# Nanobody variants against a bacterial DUF3703 protein

A histidine stands out on the helical face of this bacterial DUF3703 domain-containing protein, beside a patch of alanines and leucines rimmed with charged residues. All structures and outcomes were computed rather than measured, with each mutation's effect inferred from a predicted interface.

Target sequence: MTKRPLLRAAFEHELREALEAEARAELPRAWRHLERAHVLSQAFVGPHVRVHWRMLGYGWRRRDTREVWGQVARVLGAGPASWLGRAPVGNTGGADVGIFTPLPIPDDLRALLDAEG

Starting nanobody: QVQLVESGGGVVQPGRSLRLSCAASGFTDETYNEGWYRQAPGKQRELVASIGGDGGDINYADSVKGRFTISRDNSKNTMYLQMNSLKPEDTAVYYCAKLAVTPYGDFNLYWGQGTQVTVSS

In silico complex, binder last:
């Protein structure tokens, strides 16, 4: 992501907003920001793993056992998937979505991915 | 109406300099990042230089480091690209881009019309 300043700026923004939303107990908003960060990060090993670490922590703090188990698997698999170019486009990263399931990309994120992705 | 307008392109000999300008008007949202991109015929658009909304986080493509300098004049709401020691491989259409964030957290990505830079062989 170092050579993609628009994606990096957007990715770091989504991670900050997720942290701030969770701190204010705005939990659906916090999760939405994590999902958006996931969509932006899928092609990049480090960022992709970082998002799944954050989703794991979120699930743990929420006592969501399905999310915790799903995110453990994804932390282990996110690096290889990004490295091999097999990360499904638009996947939001939650345990309620299949690991290989592509999803429609929000318009604003699609514009960024088209510019630099 | 939101608008980005590039200027300063032209035809120059190798080794010469050009200064590109990107004038922004009509923006009310917070600028998060802005930069210069270029596209040569038959090639994909590539990053040339970028600058964060606060003036920090400056990045350059490896092919232009040491030759190009990005800057911004906030009083004129204008971003610049100083291009020194131009080479034929710098020939492309140069676009400015601005990433803004709405109060609702959505990104708006804006592009200028492009300005042609040709470095004659």
């Amino acid at each position: 992501m170092t050579k993609r300043p628009l994606l990096r700026a957007a990715f770091e923004h989504e991670l900050r907003e997720a942290l701030e939303a969770e701190a204010r107990a705005e939990l659906p908003r916090a999760w939405r920001h994590l999902e958006r960060a996931h969509v932006l990060s899928q092609a990049f090993v480090g960022p992709h793993v970082r998002v799944h670490w954050r989703m794991l922590g979120y699930g743990w703090r929420r006592r969501d056992t399905r999310e915790v188990w799903g995110q453990v698997a994804r932390v282990l698999g996110a690096g290889p998937a990004s490295w091999l170019g097999r990360a499904p486009v638009g996947n939001t990263g939650g345990a309620d979505v299949g690991i290989f399931t592509p999803l429609p990309i929000p318009d604003d994120l699609r514009a960024l991915l088209d510019a630099e992705g | 109406q939101v608008q980005l307008v590039e200027s300063g392109g032209g035809v120059v000999q190798p080794g010469r300099s050009l200064r590109l300008s990107c004038a922004a008007s009509g923006f009310t949202d917070e600028t998060y990042n802005e930069g210069w991109y270029r596209q040569a015929p038959g090639k994909q658009r590539e990053l040339v230089a970028s600058i964060g909304g606060d003036g920090g986080d400056i990045n350059y493509a490896d092919s232009v480091k040491g030759r190009f300098t990005i800057s911004r004049d906030n009083s004129k709401n204008t971003m610049y690209l100083q291009m020194n020691s131009l080479k034929p491989e710098d020939t492309a259409v140069y676009y400015c881009a601005k990433l803004a964030v709405t109060p609702y957290g959505d990104f708006n990505l804006y592009w200028g019309q492009g300005t042609q830079v040709t470095v004659s062989s």

Residues are numbered sequentially along each chain, not by an antibody scheme. In the starting model, the binder's CDR3 laid F107 against that histidine, H13, and against target A10, E14, D108, L109 and L112, with a backbone hydrogen bond to D108. Binder L99 spanned target L6 and L112. In CDR1, Y32 also met H13, while D57 and N59 of CDR2 engaged target R8. This design was the first running best, and mutations were carried forward only when a candidate took over that place.

## 1. G105K

G105K was predicted to be neutral. The CDR3 glycine had only grazed target E14, R36 and D108, whereas lysine reached target E17 and formed a salt bridge. Exposed ion pairs compete with water, which may be why the extra contact brought no gain.

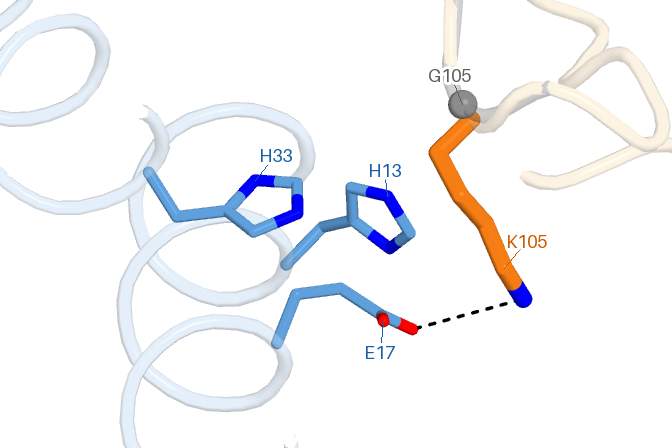
G105K near target H13, E17 and H33, with the old residue in gray, the new side chain in orange and the target's residues in blue. These views use one predicted model apiece and draw its polar contacts as dashes; a bond that most other predictions lack is treated as absent in the text.

## 2. L99F

L99F reduced predicted binding. The CDR3 leucine had rested against target L6 and L112, but with phenylalanine the binder could not be placed reliably. Both side chains are hydrophobic, so the likely problem was the size or shape of the ring.

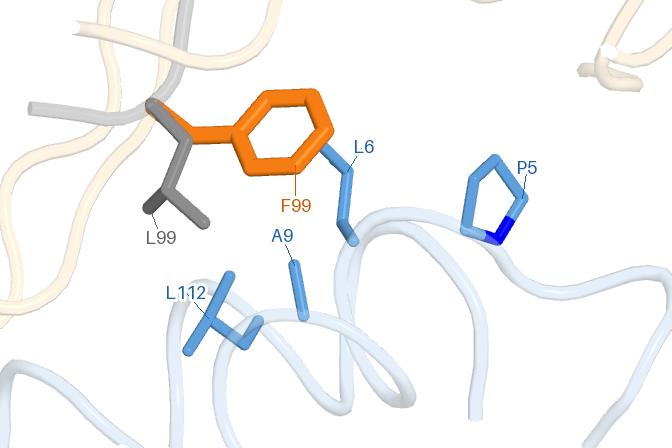
L99F laid onto the earlier design's pose, with target P5, L6, A9 and L112.

## 3. L99H

L99H was predicted to be strongly deleterious, and no trustworthy binding arrangement emerged. Histidine put a polar ring where leucine had met target L6 and L112. Polarity on top of an unsuitable shape could explain why it fared worse than phenylalanine.

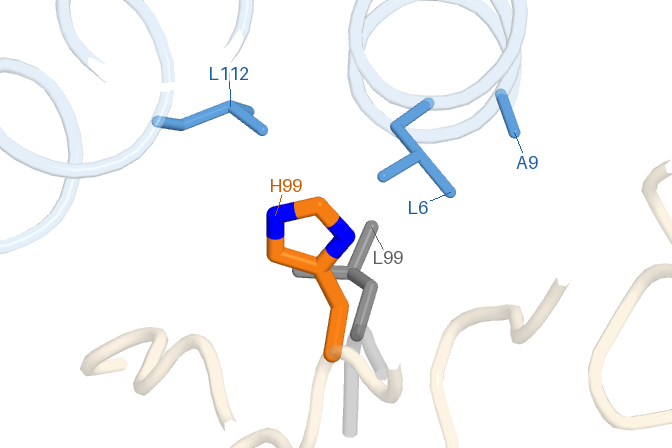
L99H with target L6, A9 and L112.

## 4. D106R

D106R improved predicted binding and became the running best. The CDR3 aspartate had sat close to target D108, bringing two negative charges together. Arginine lay against D108 instead, probably relieving the repulsion, although no salt bridge was modelled. Elsewhere, binder Y37 lost its packing against target E116.

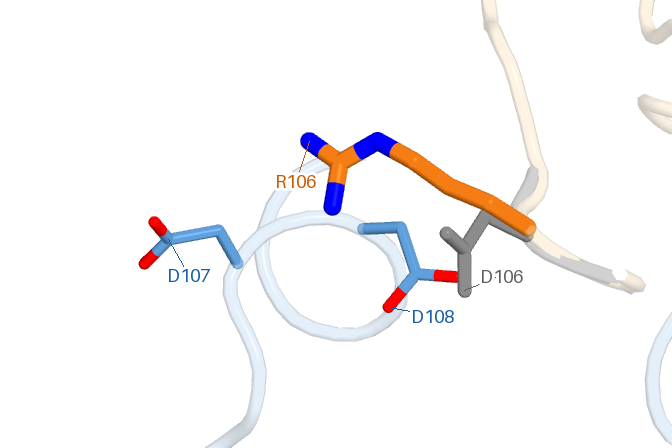
D106R beside target D107 and D108.

## 5. R106Y+F107Q

R106Y+F107Q was expected to hurt badly. It removed both the positive charge beside target D108 and the ring lying across target A10, H13, L109 and L112, and the modelled complex became uncertain. Glutamine seems a poor match for that largely nonpolar surface, but the two effects could not be separated.

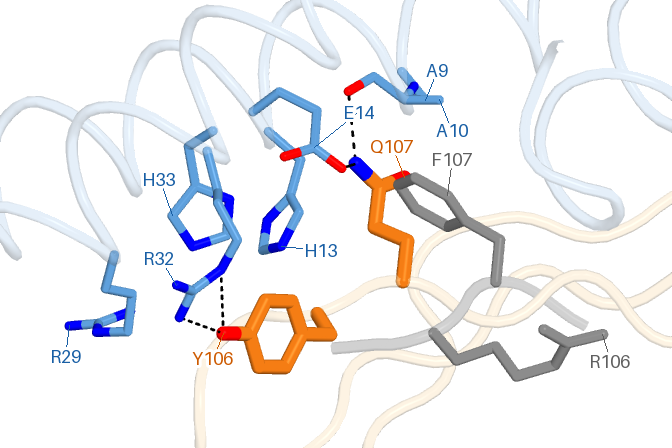
R106Y+F107Q with target residues including A10, H13, E14 and R32.

## 6. L99V+F107V

With L99V+F107V, predicted binding was sharply reduced. Both original CDR3 side chains had touched target L112, with L99 also reaching L6 and F107 reaching H13. Two short valines may have left that surface poorly covered, though there was no dependable structure to confirm it.

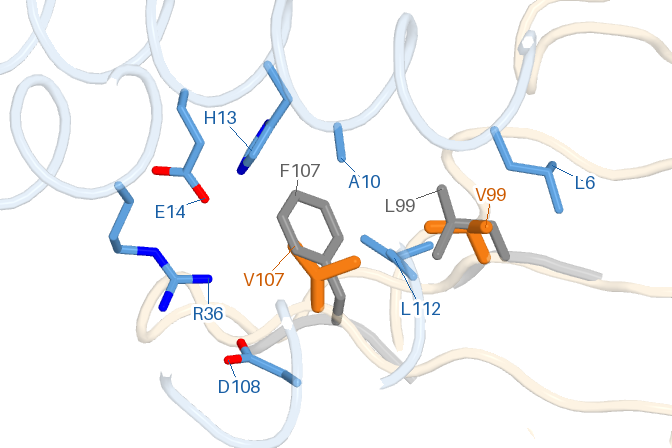
L99V+F107V with target residues including L6, A10, H13 and L112.

## 7. F107L

F107L was predicted to be deleterious, and the binder's placement became doubtful. This single mutation suggested that hydrophobicity alone was not enough at position 107. Leucine lacks the broad, flat face that phenylalanine had spread from target A10 and H13 to L112.

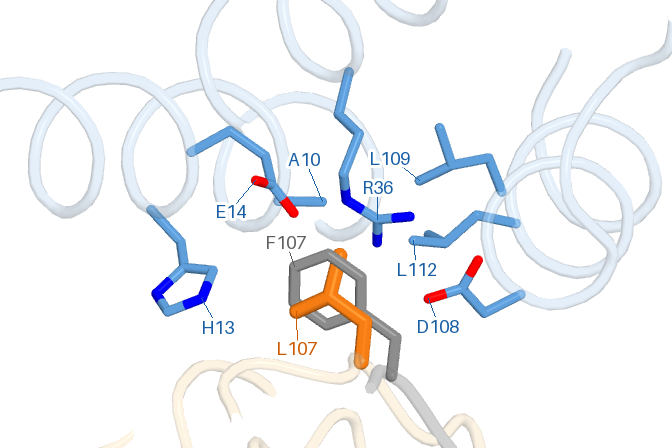
F107L among target residues including A10, H13, L109 and L112.

## 8. R106Y+F107H

R106Y+F107H greatly reduced predicted binding and gave no convincing complex. Histidine kept a ring at the position facing target A10 and H13, but a smaller, more polar one, while tyrosine removed the charge next to target D108. Either change, or both, could have been responsible.

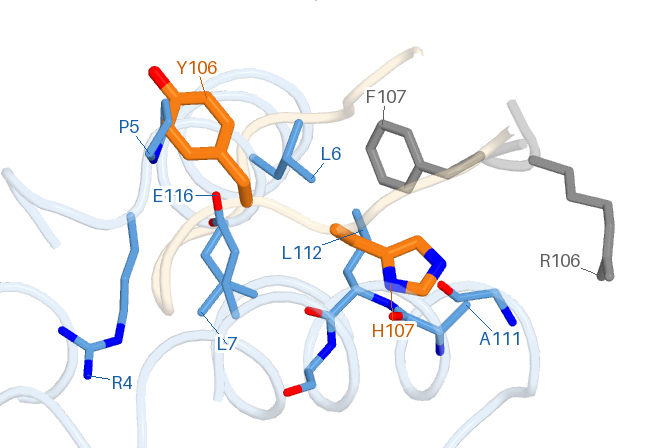
R106Y+F107H laid onto the earlier design's pose, with target residues including L6, D108 and L112.

## 9. S50I

S50I was expected to hurt. The CDR2 serine had touched target P5, and isoleucine extended to L6 as well. However, the salt bridges from binder D57 to target R8 and from binder D62 to target K3 disappeared, as did the packing of binder F107 against target D108. The added bulk may have shifted the binder at the expense of contacts farther away.

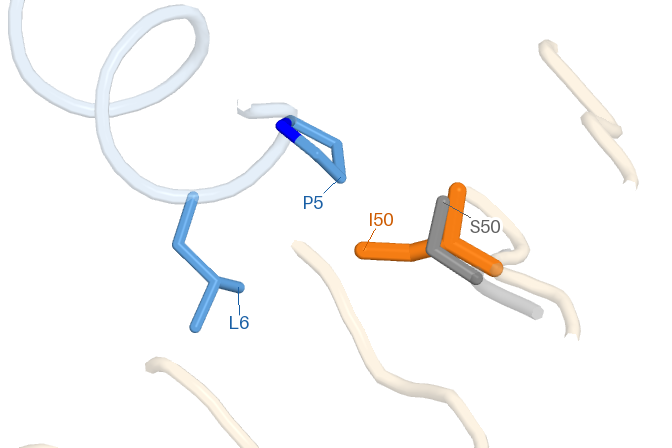
S50I beside target P5 and L6.

## 10. S50E

S50E reduced predicted binding and left the binding geometry unresolved. Glutamate brought length and charge to a position next to target P5, whose nonpolar ring cannot pair with a carboxylate. Together with the isoleucine result, this suggested limited room at position 50.

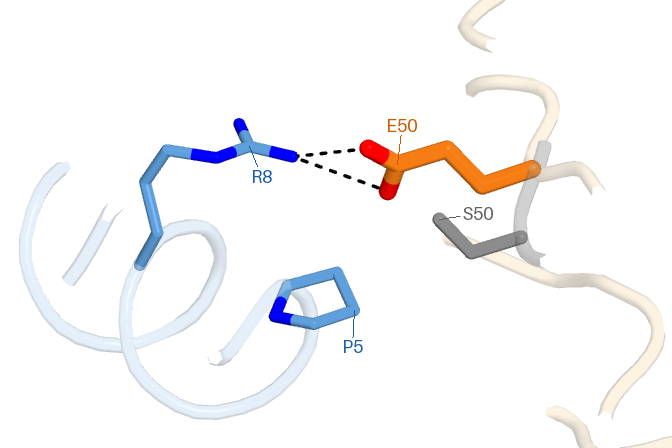
S50E with target P5 and R8.

## 11. R106K

R106K left predicted binding unchanged, so arginine stayed. Lysine leaned against target D108 just as arginine had. A long, positive side chain apparently sufficed beside this acid, without any special need for arginine's guanidinium group.

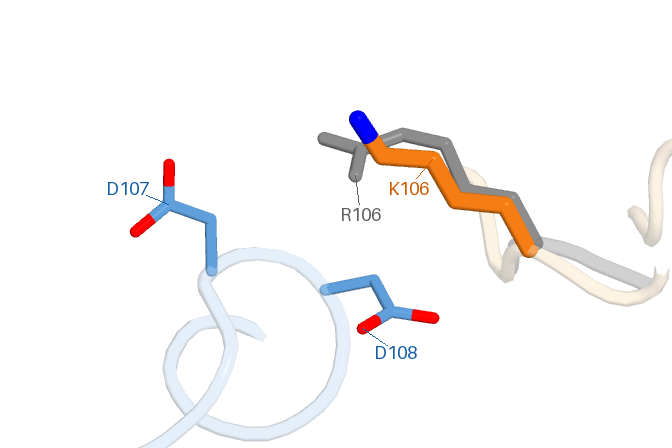
R106K beside target D107 and D108.

## 12. L99I+F107Y

L99I+F107Y was predicted to be deleterious. Isoleucine moved the branch point of the side chain that had spanned target L6 and L112, and tyrosine added a hydroxyl to the ring near target E14. With no reliable model of the complex, the loss could not be traced to either mutation.

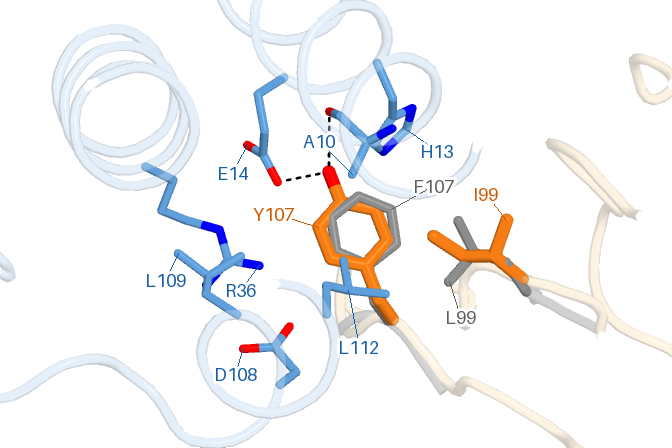
L99I+F107Y with target residues including A10, H13, E14 and L112.

## 13. V101S+F107W

V101S+F107W was expected to hurt. In CDR3, serine gave up valine's marginal contact with target H13. Tryptophan still covered target A10, H13, L109 and L112 and hydrogen-bonded to E14, but the backbone bond to D108 was gone.

Binder R106 also lost its packing against D108, and binder L109 left target L6. Binder L99 traded target L112 for A9 and A10, while binder Y37 settled back against target E116. The larger ring may have displaced the loop, although V101S could have contributed.

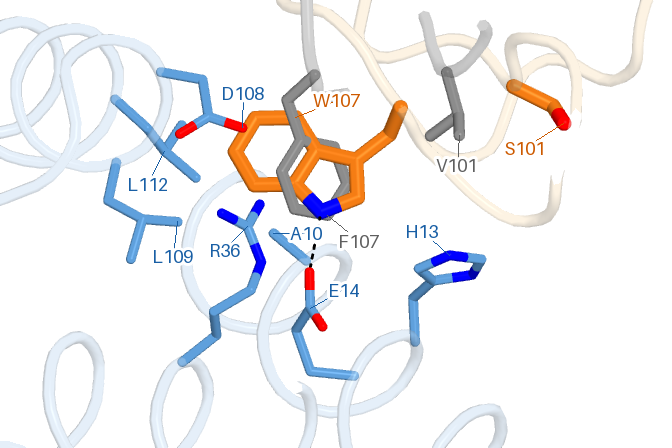
V101S+F107W with target residues including H13, E14, D108 and L112.

## 14. N33W+F107Y

N33W+F107Y was predicted to be beneficial, and both mutations joined D106R in the running best. In CDR1, asparagine had touched only target L6, whereas tryptophan covered P5, L6 and A9, a nonpolar stretch suited to a broad ring. Tyrosine kept phenylalanine's contacts and added hydrogen bonds to target E14 and the backbone of A10.

Binder N59 gained contact with target P5 and a hydrogen bond to R8, while binder Y37 lost target L6. Both mutations looked plausible as contributors, but neither was tested alone, and F107Y had also been part of the deleterious pair with L99I.

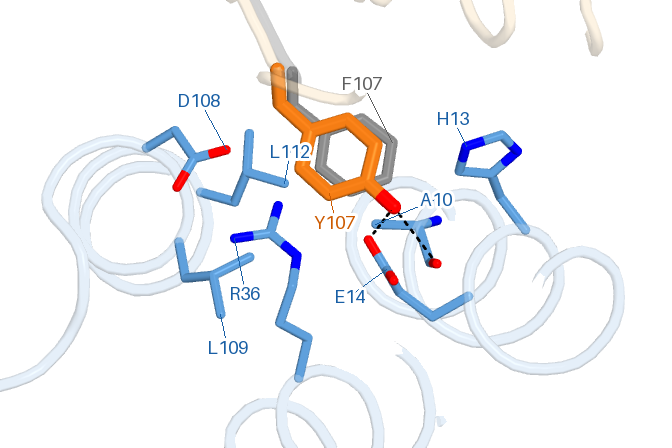
F107Y with target residues including A10, H13, E14 and D108.

## 15. R106K

On the new background, R106K was predicted to be neutral and was not kept. Lysine again preserved arginine's contact with target D108, supporting the view that either positive side chain suited this position.

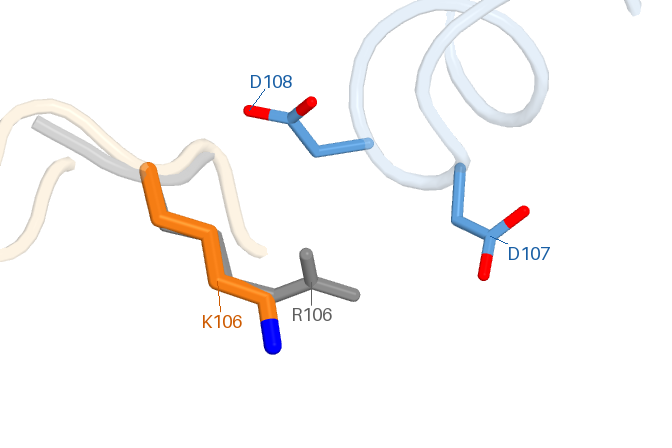
R106K next to target D107 and D108.

## 16. L109V

L109V in the binder reduced predicted binding. In the running best, this CDR3 leucine lay against target L6 and L112. The shorter valine lost L6 and only brushed L112, and binder L99 lost its own contact with L112. Leucine's reach probably helped hold this hydrophobic cluster together.

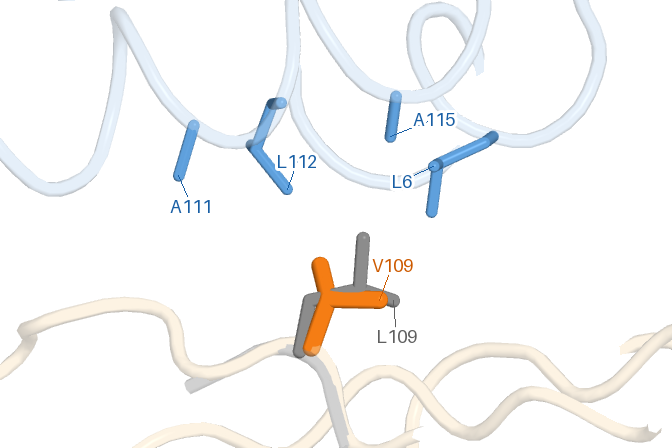
Binder L109V with target L6, A111, L112 and A115.

## 17. W33I+Y107R

W33I+Y107R was expected to hurt severely, and the binder found no well-defined position. The candidate removed one ring from target P5, L6 and A9 and another from the surface around target A10 and H13. Arginine could in principle pair with target E14 or D108, but any such attraction apparently failed to offset the combined losses.

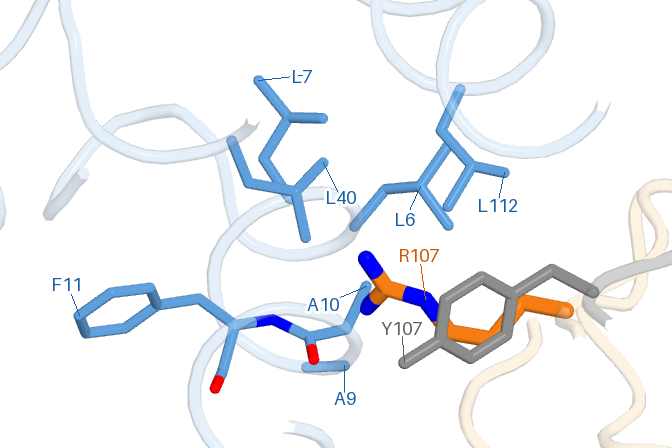
Y107R laid onto the earlier design's pose, with target residues including L6, A9, A10 and L112.

## 18. Y32L

Y32L was expected to help and became the running best. The CDR1 tyrosine had both touched and hydrogen-bonded to target H13, and leucine kept only the packing. These contacts did not explain the improvement, though they suggested that the hydrogen bond was dispensable.

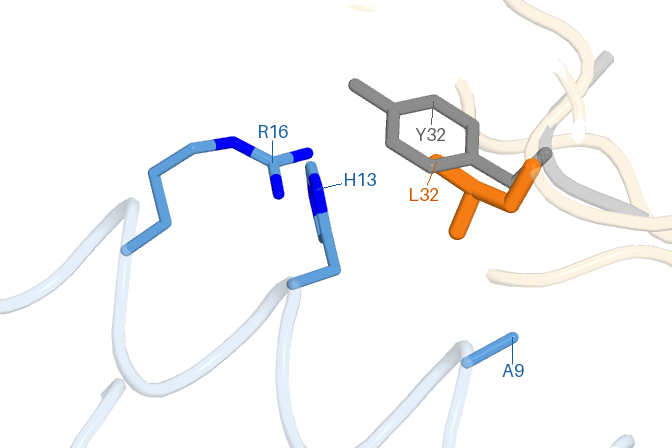
Y32L with target A9, H13 and R16.

## The overall best design

The best design carried Y32L+N33W+D106R+F107Y. Its predicted binding was greatly improved over the start, and its interface was modelled with moderate confidence.

Final sequence: QVQLVESGGGVVQPGRSLRLSCAASGFTDETLWEGWYRQAPGKQRELVASIGGDGGDINYADSVKGRFTISRDNSKNTMYLQMNSLKPEDTAVYYCAKLAVTPYGRYNLYWGQGTQVTVSS

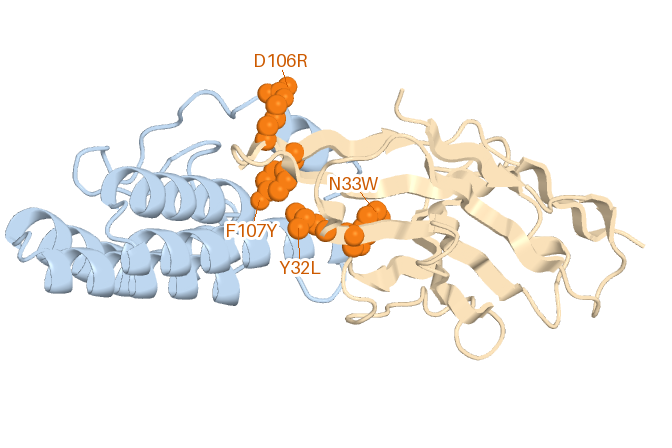
The whole final complex, with the target in pale blue, the binder in pale orange and the side chains that differ from the start as orange spheres.

## What this target wants from a binder

The predictions favored a six-membered aromatic ring at binder position 107, against target A10, H13, L109 and L112, with tyrosine also bonding to E14. They favored leucines at binder 99 and 109 over target L6 and L112, and arginine or lysine at 106 beside target D108. In CDR1, they preferred leucine at 32 against target H13 and, in combination with Y107, tryptophan at 33 over target P5, L6 and A9. In CDR2, a small serine at 50 fared best, while D57 and N59, never varied, held target R8.

The predictions argued against an acid at binder 106, rings at 99, a shorter side chain at 109, and bulk or negative charge at 50. Every candidate with something other than phenylalanine or tyrosine at 107 fared worse, although only leucine was tested alone. New local contacts did not by themselves improve predicted binding, so each mutation is best judged by what happens across the whole interface.